Substitutions in a minibinder against a PqqD family peptide modification chaperone

A tyrosine on a strand, in the company of leucines, a threonine and arginines, marks the site considered here on a PqqD family peptide modification chaperone from Lactobacillales. The target sequence, which may be one domain of the protein, was: MNLKIYVKDINVRVRKFRDDYYLLANGKTYLLNYLGAVVLKYINTDIDIKDLVFKIKSVFSEQSEETIESDIQAFITFLLDEEVIIEDE

The starting design, a minibinder of 84 residues, was: MSVEEEFEELEVEFYGLIEKYLDKAQAEGKGPSGDDKVISRLAYKGIQISERFKEAKSEKEKEKLKKQLKEVIKAVKKRLKELQ

Predicted structure:
Amino acid sequence: MNLKIYVKDINVRVRKFRDDYYLLANGKTYLLNYLGAVVLKYINTDIDIKDLVFKIKSVFSEQSEETIESDIQAFITFLLDEEVIIEDE
Amino acid sequence: MSVEEEFEELEVEFYGLIEKYLDKAQAEGKGPSGDDKVISRLAYKGIQISERFKEAKSEKEKEKLKKQLKEVIKAVKKRLKELQ
Repeated sequence: MNLKIYVKDINVRVRKFRDDYYLLANGKTYLLNYLGAVVLKYINTDIDIKDLVFKIKSVFSEQSEETIESDIQAFITFLLDEEVIIEDE
Repeated sequence: MSVEEEFEELEVEFYGLIEKYLDKAQAEGKGPSGDDKVISRLAYKGIQISERFKEAKSEKEKEKLKKQLKEVIKAVKKRLKELQ
């Protein structure tokens, strides 16, 4: 999994209010959990997937690394399907 | 009460309505944005108003944004009632 190849659409924004994160994209508003907020933060970066999993596991400590990695992939697929991100290649 | 304090109270109310709607939609398997386009667009608009308030420099602009957020809240409540 390589987050460097994805680019956020130009109108994509993340808004934090108190403890909640909201993704604003394509005229829609999505409620994000911590995993979603972190994944979006590191889109189009050279982050090592193991470091990303470690960051997320510090909050979701009861989840296995395999489950977290699967959830990251599912969230990336969701972002692609919603056209929030696109492949830059 | 200052315009800033009044606006913050409106933000608490607005985000509370949106969070409750989106949490319910996710629990029902309707995805993280829910399936009502009207609520989704009103949420988008309200968040934009909240962002603009942070950048506002004049009392006149702040009062205008406060009124706009009040109207968005009213519209959200009306739509939520229609969806019941």

All structures and outcomes below were predicted by computation, and none was measured. Each candidate was made from the best design so far and compared with it.

The first candidate carried Y15→W in helix 1, and predicted binding deteriorated. Tryptophan is bulkier than tyrosine and lacks its hydroxyl, but neither this candidate nor the starting design could be placed reliably on the target, so no contact explained the loss.

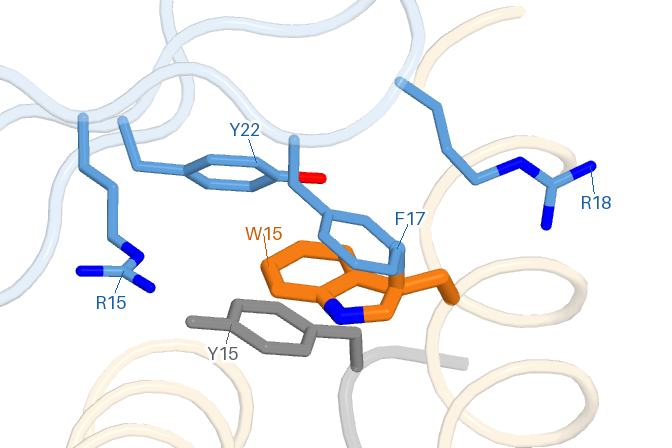
Y15→W with target R15, F17, R18 and Y22, showing the old side chain in gray, the new one in orange and target residues in blue. Dashes in these pictures mark polar contacts in a single prediction; a bond that most other predictions lack is treated as absent in the text.

Next came E19→G + P32→K + S50→A, in helix 1, the loop and helix 2 respectively, and modelled binding dropped. Together they removed a negative charge, a rigid proline and a hydroxyl, and added a positive charge. The binding geometry remained uncertain, and the loss could not be assigned to any one substitution.

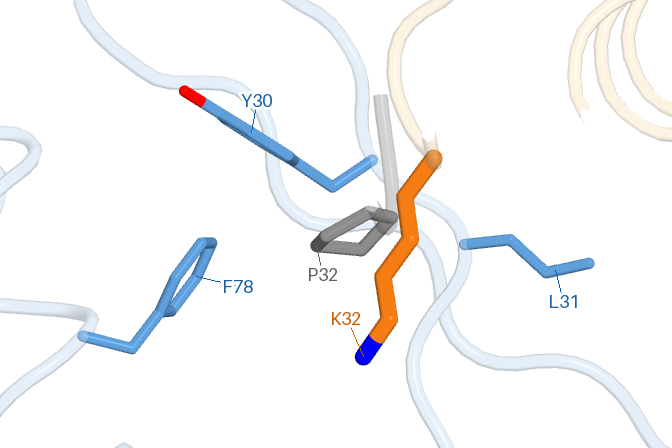
P32→K with target Y30, L31 and F78.

After R41→A in helix 2, predicted affinity was essentially unchanged. Removing this long cationic side chain apparently mattered little, although there was still no dependable model of the complex. The starting design was retained.

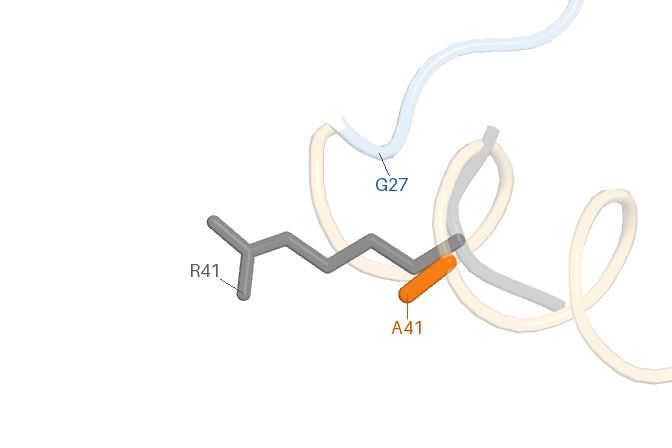
R41→A with target G27.

The affinity computed for E11→H, in helix 1, trailed that of the starting design. A carboxylate gave way to a largely neutral ring, but with both placements uncertain, the structural cause was unresolved.

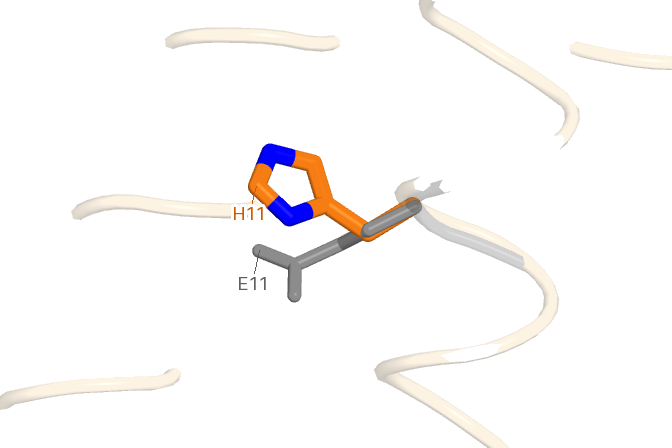
E11→H with the old binder laid onto the new pose, and no target residue close enough to be drawn.

The L22→F candidate, also altered in helix 1, was predicted to bind far more tightly than the starting design. The binder now adopted a well-defined position, with its F22 lying against target Y22, T29 and L31. An aromatic ring offers a broader, flatter face than leucine, and it probably filled this largely nonpolar patch well enough to anchor the helix. This candidate became the best design so far.

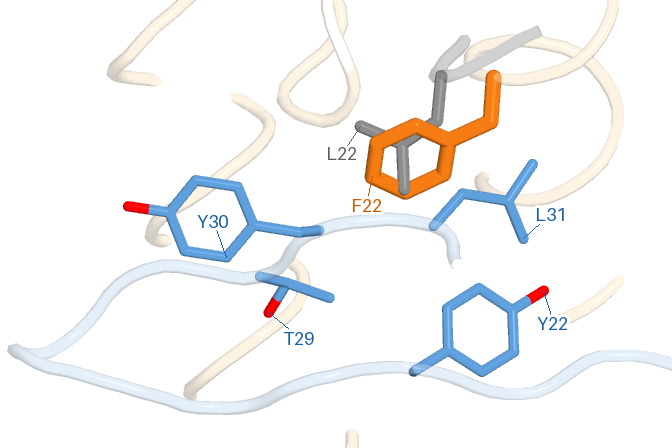
L22→F with target Y22, T29, Y30 and L31.

With K54→D in helix 2, the binder ranked alongside the best design so far in predicted binding. Binder K54 had made no consistent contact, whereas D54 formed a salt bridge with target R15. That arginine also gained hydrogen bonds from binder Y15 and S50 but lost its salt bridge with binder E51. One acidic partner may simply have replaced another, and the substitution was not kept.

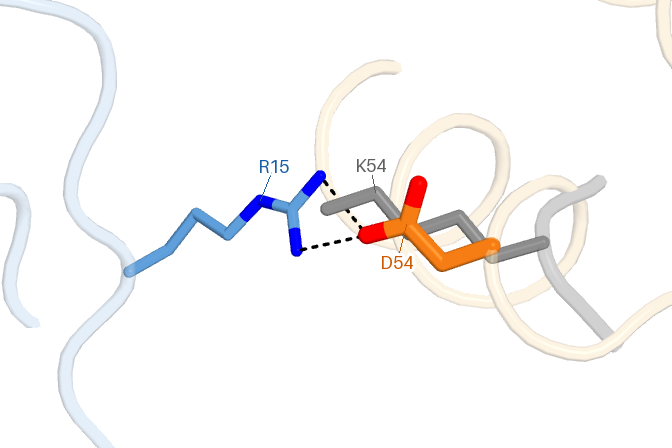
K54→D with target R15.

Predicted binding deteriorated sharply after S33→E in the loop. Like the serine, the glutamate rested against target Y30, and it added a salt bridge with target K28. However, it also lay near the negatively charged target E82, and binder Y44 lost its hydrogen bond to target R13. Repulsion and added bulk plausibly outweighed the new ion pair.

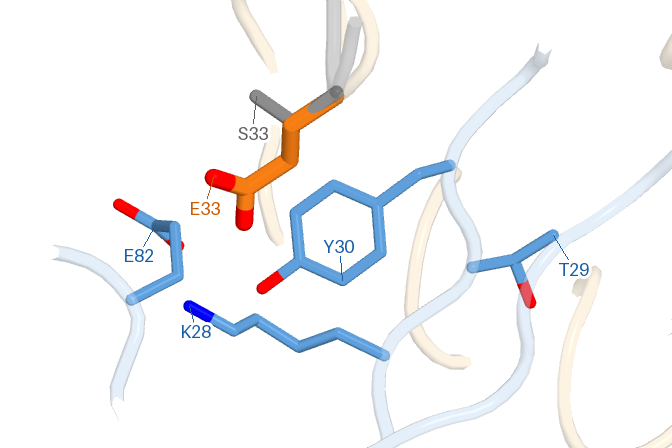
S33→E with target K28, T29, Y30 and E82.

S33→N was tried at the same position, and modelled binding dropped. The asparagine touched target F78 as well as Y30. Helix 1 contacts also shifted: binder E19 paired with target R18 and binder Q26 met target L31, but binder D23 approached the like-charged target D20, and binder Y15 lost its packing against target Y22. Since a neutral replacement also fared poorly, size as well as charge seemed to matter in this loop.

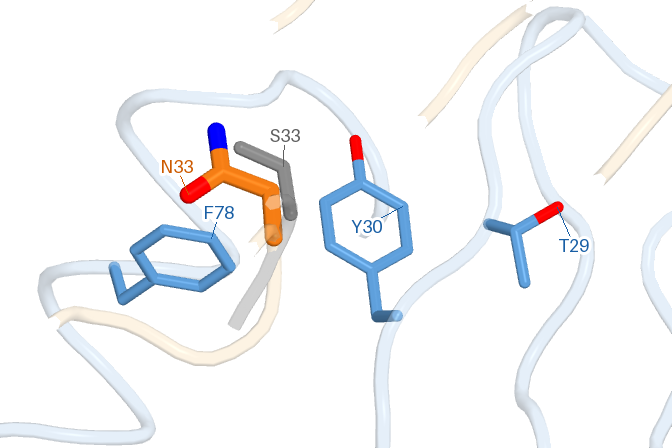
S33→N with target T29, Y30 and F78.

After A43→G + I47→V + Q48→N, all in helix 2, predicted affinity was greatly reduced. Glycine kept little of the alanine's contact with target T29, and valine still reached target R15 and L24 but no longer Y22. Binder N48 hydrogen-bonded to target R13, which the glutamine had only grazed, while binder Y44 lost its bond to that arginine. Thinner nonpolar packing and a helix loosened by glycine were plausible causes, although the three effects were not separated.

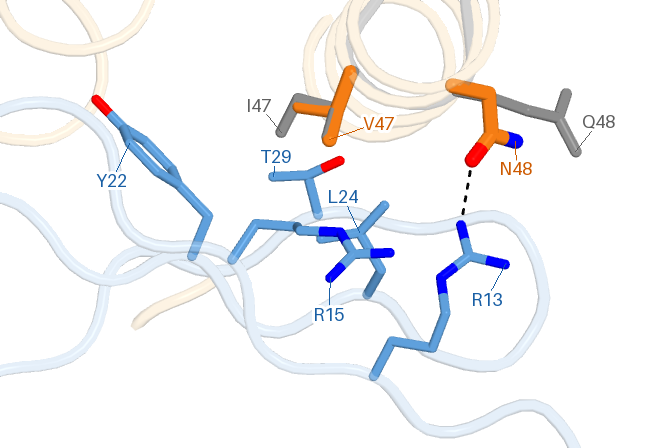
I47→V + Q48→N with target R13, R15, Y22, L24 and T29.

The predicted affinity conferred by D23→K, in helix 1, exceeded that of the best design so far. The aspartate had no lasting partner, whereas the lysine formed a salt bridge with target D20. Placing a long, positive side chain near an acidic target residue probably accounted for the gain. Binder K23 was carried forward together with F22.

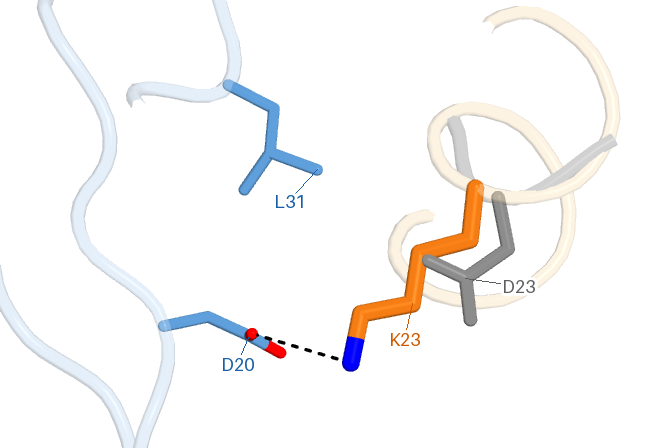
D23→K with target D20 and L31.

The A43→H candidate was expected to bind far less tightly than the best design so far. The alanine in helix 2 had sat against target T29; histidine kept that contact, added a hydrogen bond to it and reached target Y22. Yet binder Y15 and I18 both lost their packing against target Y22, and binder E19 its packing against target D20. Despite new polar contacts elsewhere, the larger ring appeared to crowd helix 1 away from the target tyrosine.

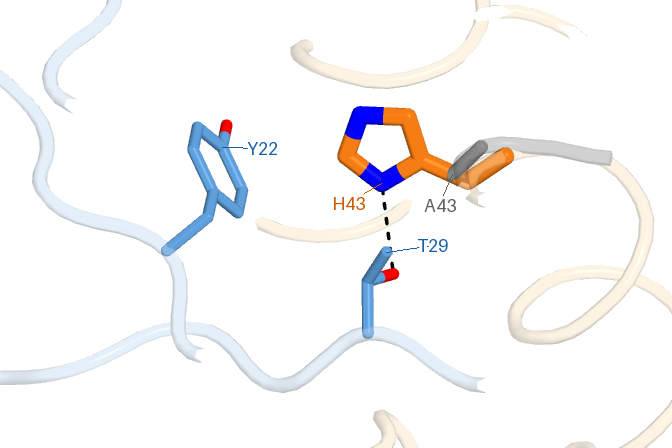
A43→H with target Y22 and T29.

With E19→G alone, the binder was predicted to rank alongside the best design so far. The glutamate had pressed against the like-charged target D20, while glycine only brushed target Y22. Relief of repulsion may have been offset by lost packing and by glycine's poor fit to a helix. The glutamate was retained.

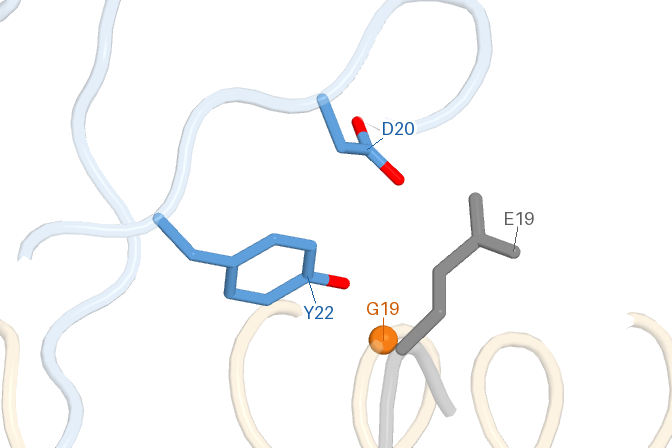
E19→G with target D20 and Y22.

Computed binding deteriorated greatly after Y44→W in helix 2. Tryptophan preserved the tyrosine's packing against target L24, G27 and K28 and its backbone hydrogen bond to target T29, but the hydrogen bond to target R13 disappeared. A new bond from binder Q26 to the backbone of target L31 did not compensate. The position seemed to favor the size and hydroxyl of tyrosine over a larger aromatic surface.

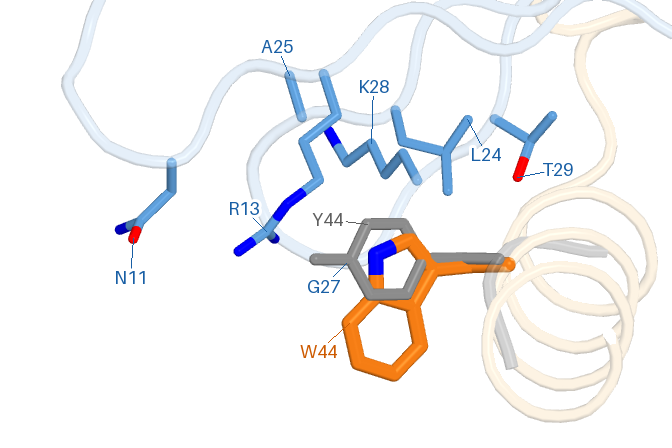
Y44→W with target N11, R13, L24, A25, G27, K28 and T29.

When K23→L + Q26→R + Y44→L was tried across the two helices, modelled binding dropped steeply. Binder L23 touched target L31 in place of the lysine's salt bridge with target D20, and binder R26 hydrogen-bonded to the backbone of target L31, which the glutamine had scarcely reached. Binder L44 still met target L24 and G27 but lost the contacts with K28 and R13, and the main-chain hydrogen bond between binder S40 and target T29 also went. Loss of the tyrosine was a likely contributor, given the tryptophan result, but was not isolated here.

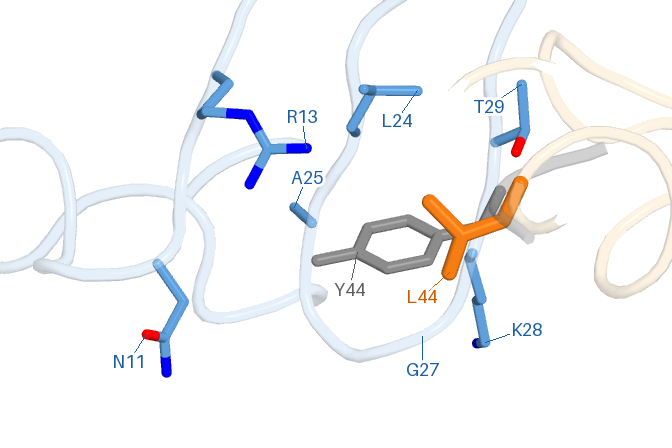
Y44→L with target N11, R13, L24, A25, G27, K28 and T29.

After P32→I + A43→H + Y44→M, predicted affinity was much reduced, and the binder could no longer be positioned with confidence. Its loop proline had lain against target Y30 and F78 and shared a main-chain hydrogen bond with target L31, while its A43 and Y44 had both engaged target T29. Histidine at binder position 43 had already been costly alone, so the contributions of the other two substitutions remained unknown.

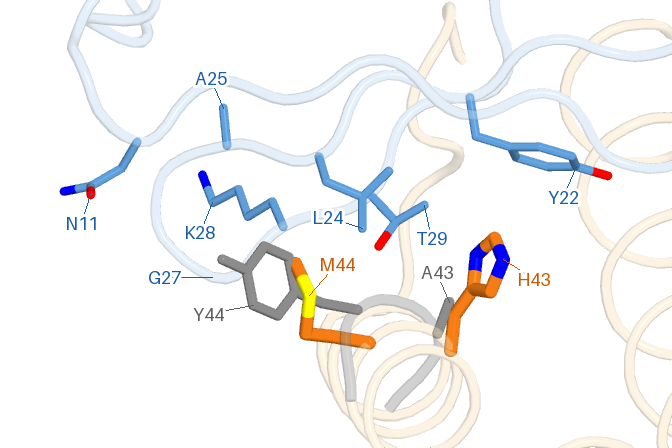
Y44→M + A43→H with target N11, Y22, L24, A25, G27, K28 and T29.

The affinity computed for S33→G + S40→N + K54→D, in the loop and helix 2, exceeded that of the best design so far. Glycine only skimmed target T29 and Y30, where serine had packed against Y30. Binder N40 lacked the main-chain pairing of S40 with target T29, but kept the other hydrogen bonds to that residue and added packing against it. Binder D54, unlike the lysine, formed a salt bridge with target R15, as did binder E11, which also met target F17, and binder Y15 hydrogen-bonded to the same arginine. The salt bridges from binder K23 to target D20 and from binder E51 to target R15 were lost. K54→D alone had been neutral in an earlier background, so the gain may have depended on the other substitutions or on the combination. All three were carried forward.

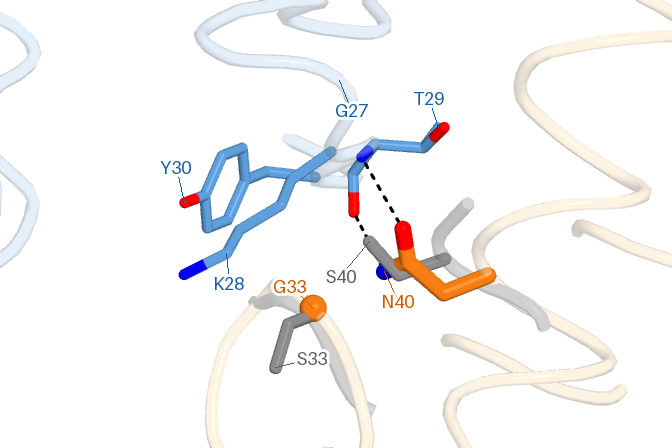
S40→N + S33→G with target G27, K28, T29 and Y30.

The I18→S candidate, altered in helix 1, was predicted to bind about as tightly as the best design so far. The isoleucine's packing against target Y22 gave way to a hydrogen bond from the serine, and the backbone of binder E19 also bonded to that tyrosine. Polar contacts apparently made up for the nonpolar one, and the substitution was not adopted.

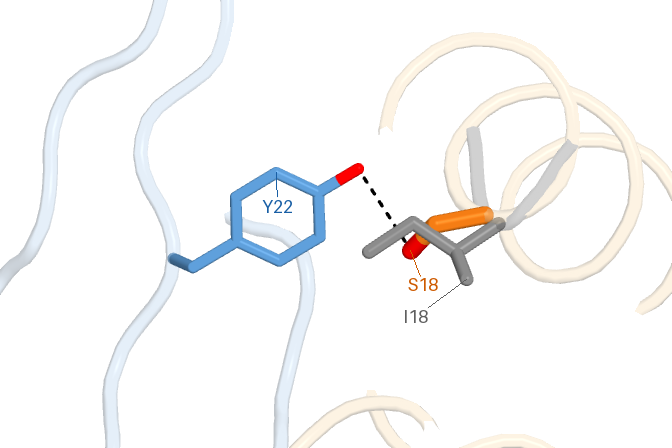
I18→S with target Y22.

With Q26→L in helix 1, predicted binding ranked level with that of the best design so far. Glutamine had hydrogen-bonded to the backbone of target L31, whereas leucine packed against that residue. Binder K23 meanwhile left target L31 and regained its salt bridge with target D20. These exchanges seemed to balance, and the glutamine stayed.

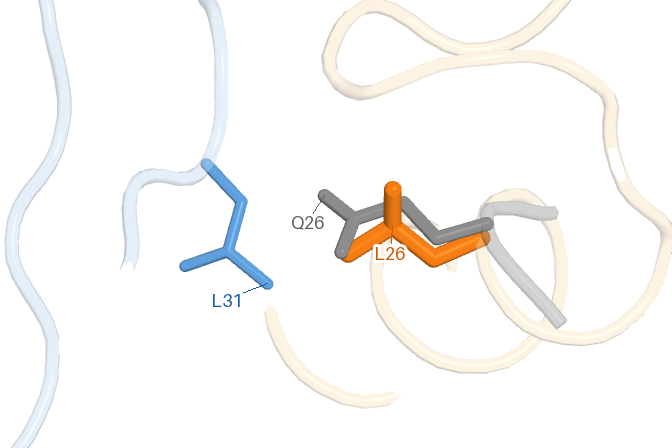
Q26→L with target L31.

The best design overall carried L22→F + D23→K + S33→G + S40→N + K54→D. It ranked far above the starting design in predicted binding and had a confidently modelled interface. Its sequence was: MSVEEEFEELEVEFYGLIEKYFKKAQAEGKGPGGDDKVINRLAYKGIQISERFDEAKSEKEKEKLKKQLKEVIKAVKKRLKELQ

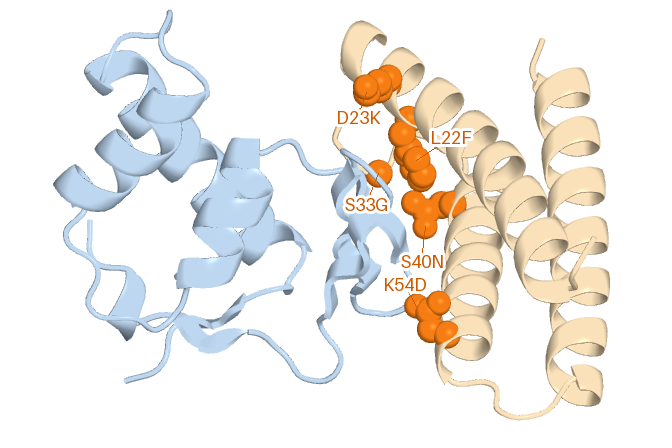
The final complex, with the target in pale blue, the binder in pale orange and the side chains that differ from the start as orange spheres.

The predictions favored a binder that covers the target's strands with closely fitted side chains. The clearest preferences were phenylalanine at binder position 22, against target Y22, T29 and L31, and tyrosine at position 44, lying across target L24, G27 and K28 while bonding to R13. Alanine suited the tight space at position 43. Binder I47 and P32 supplied further nonpolar packing, although each was changed only in combination. A small residue was favored at loop position 33, with asparagine at position 40 holding target T29 in the best design.

Around this core, the predictions favored complementary charge: lysine rather than aspartate at binder position 23, near target D20, and acidic residues at positions 11, 51 and 54 facing target R13 and R15. Binder Y15 and S50 added hydrogen bonds to target R15, while binder positions 18, 19 and 26 tolerated the single substitutions tried. The predictions disfavored bulk at positions 33 and 43, negative charge near target E82, the combined shortening of residues 43, 47 and 48, and replacement of binder Y44. A new hydrogen bond or salt bridge was no assurance of better predicted binding when it came at the expense of contacts already in place.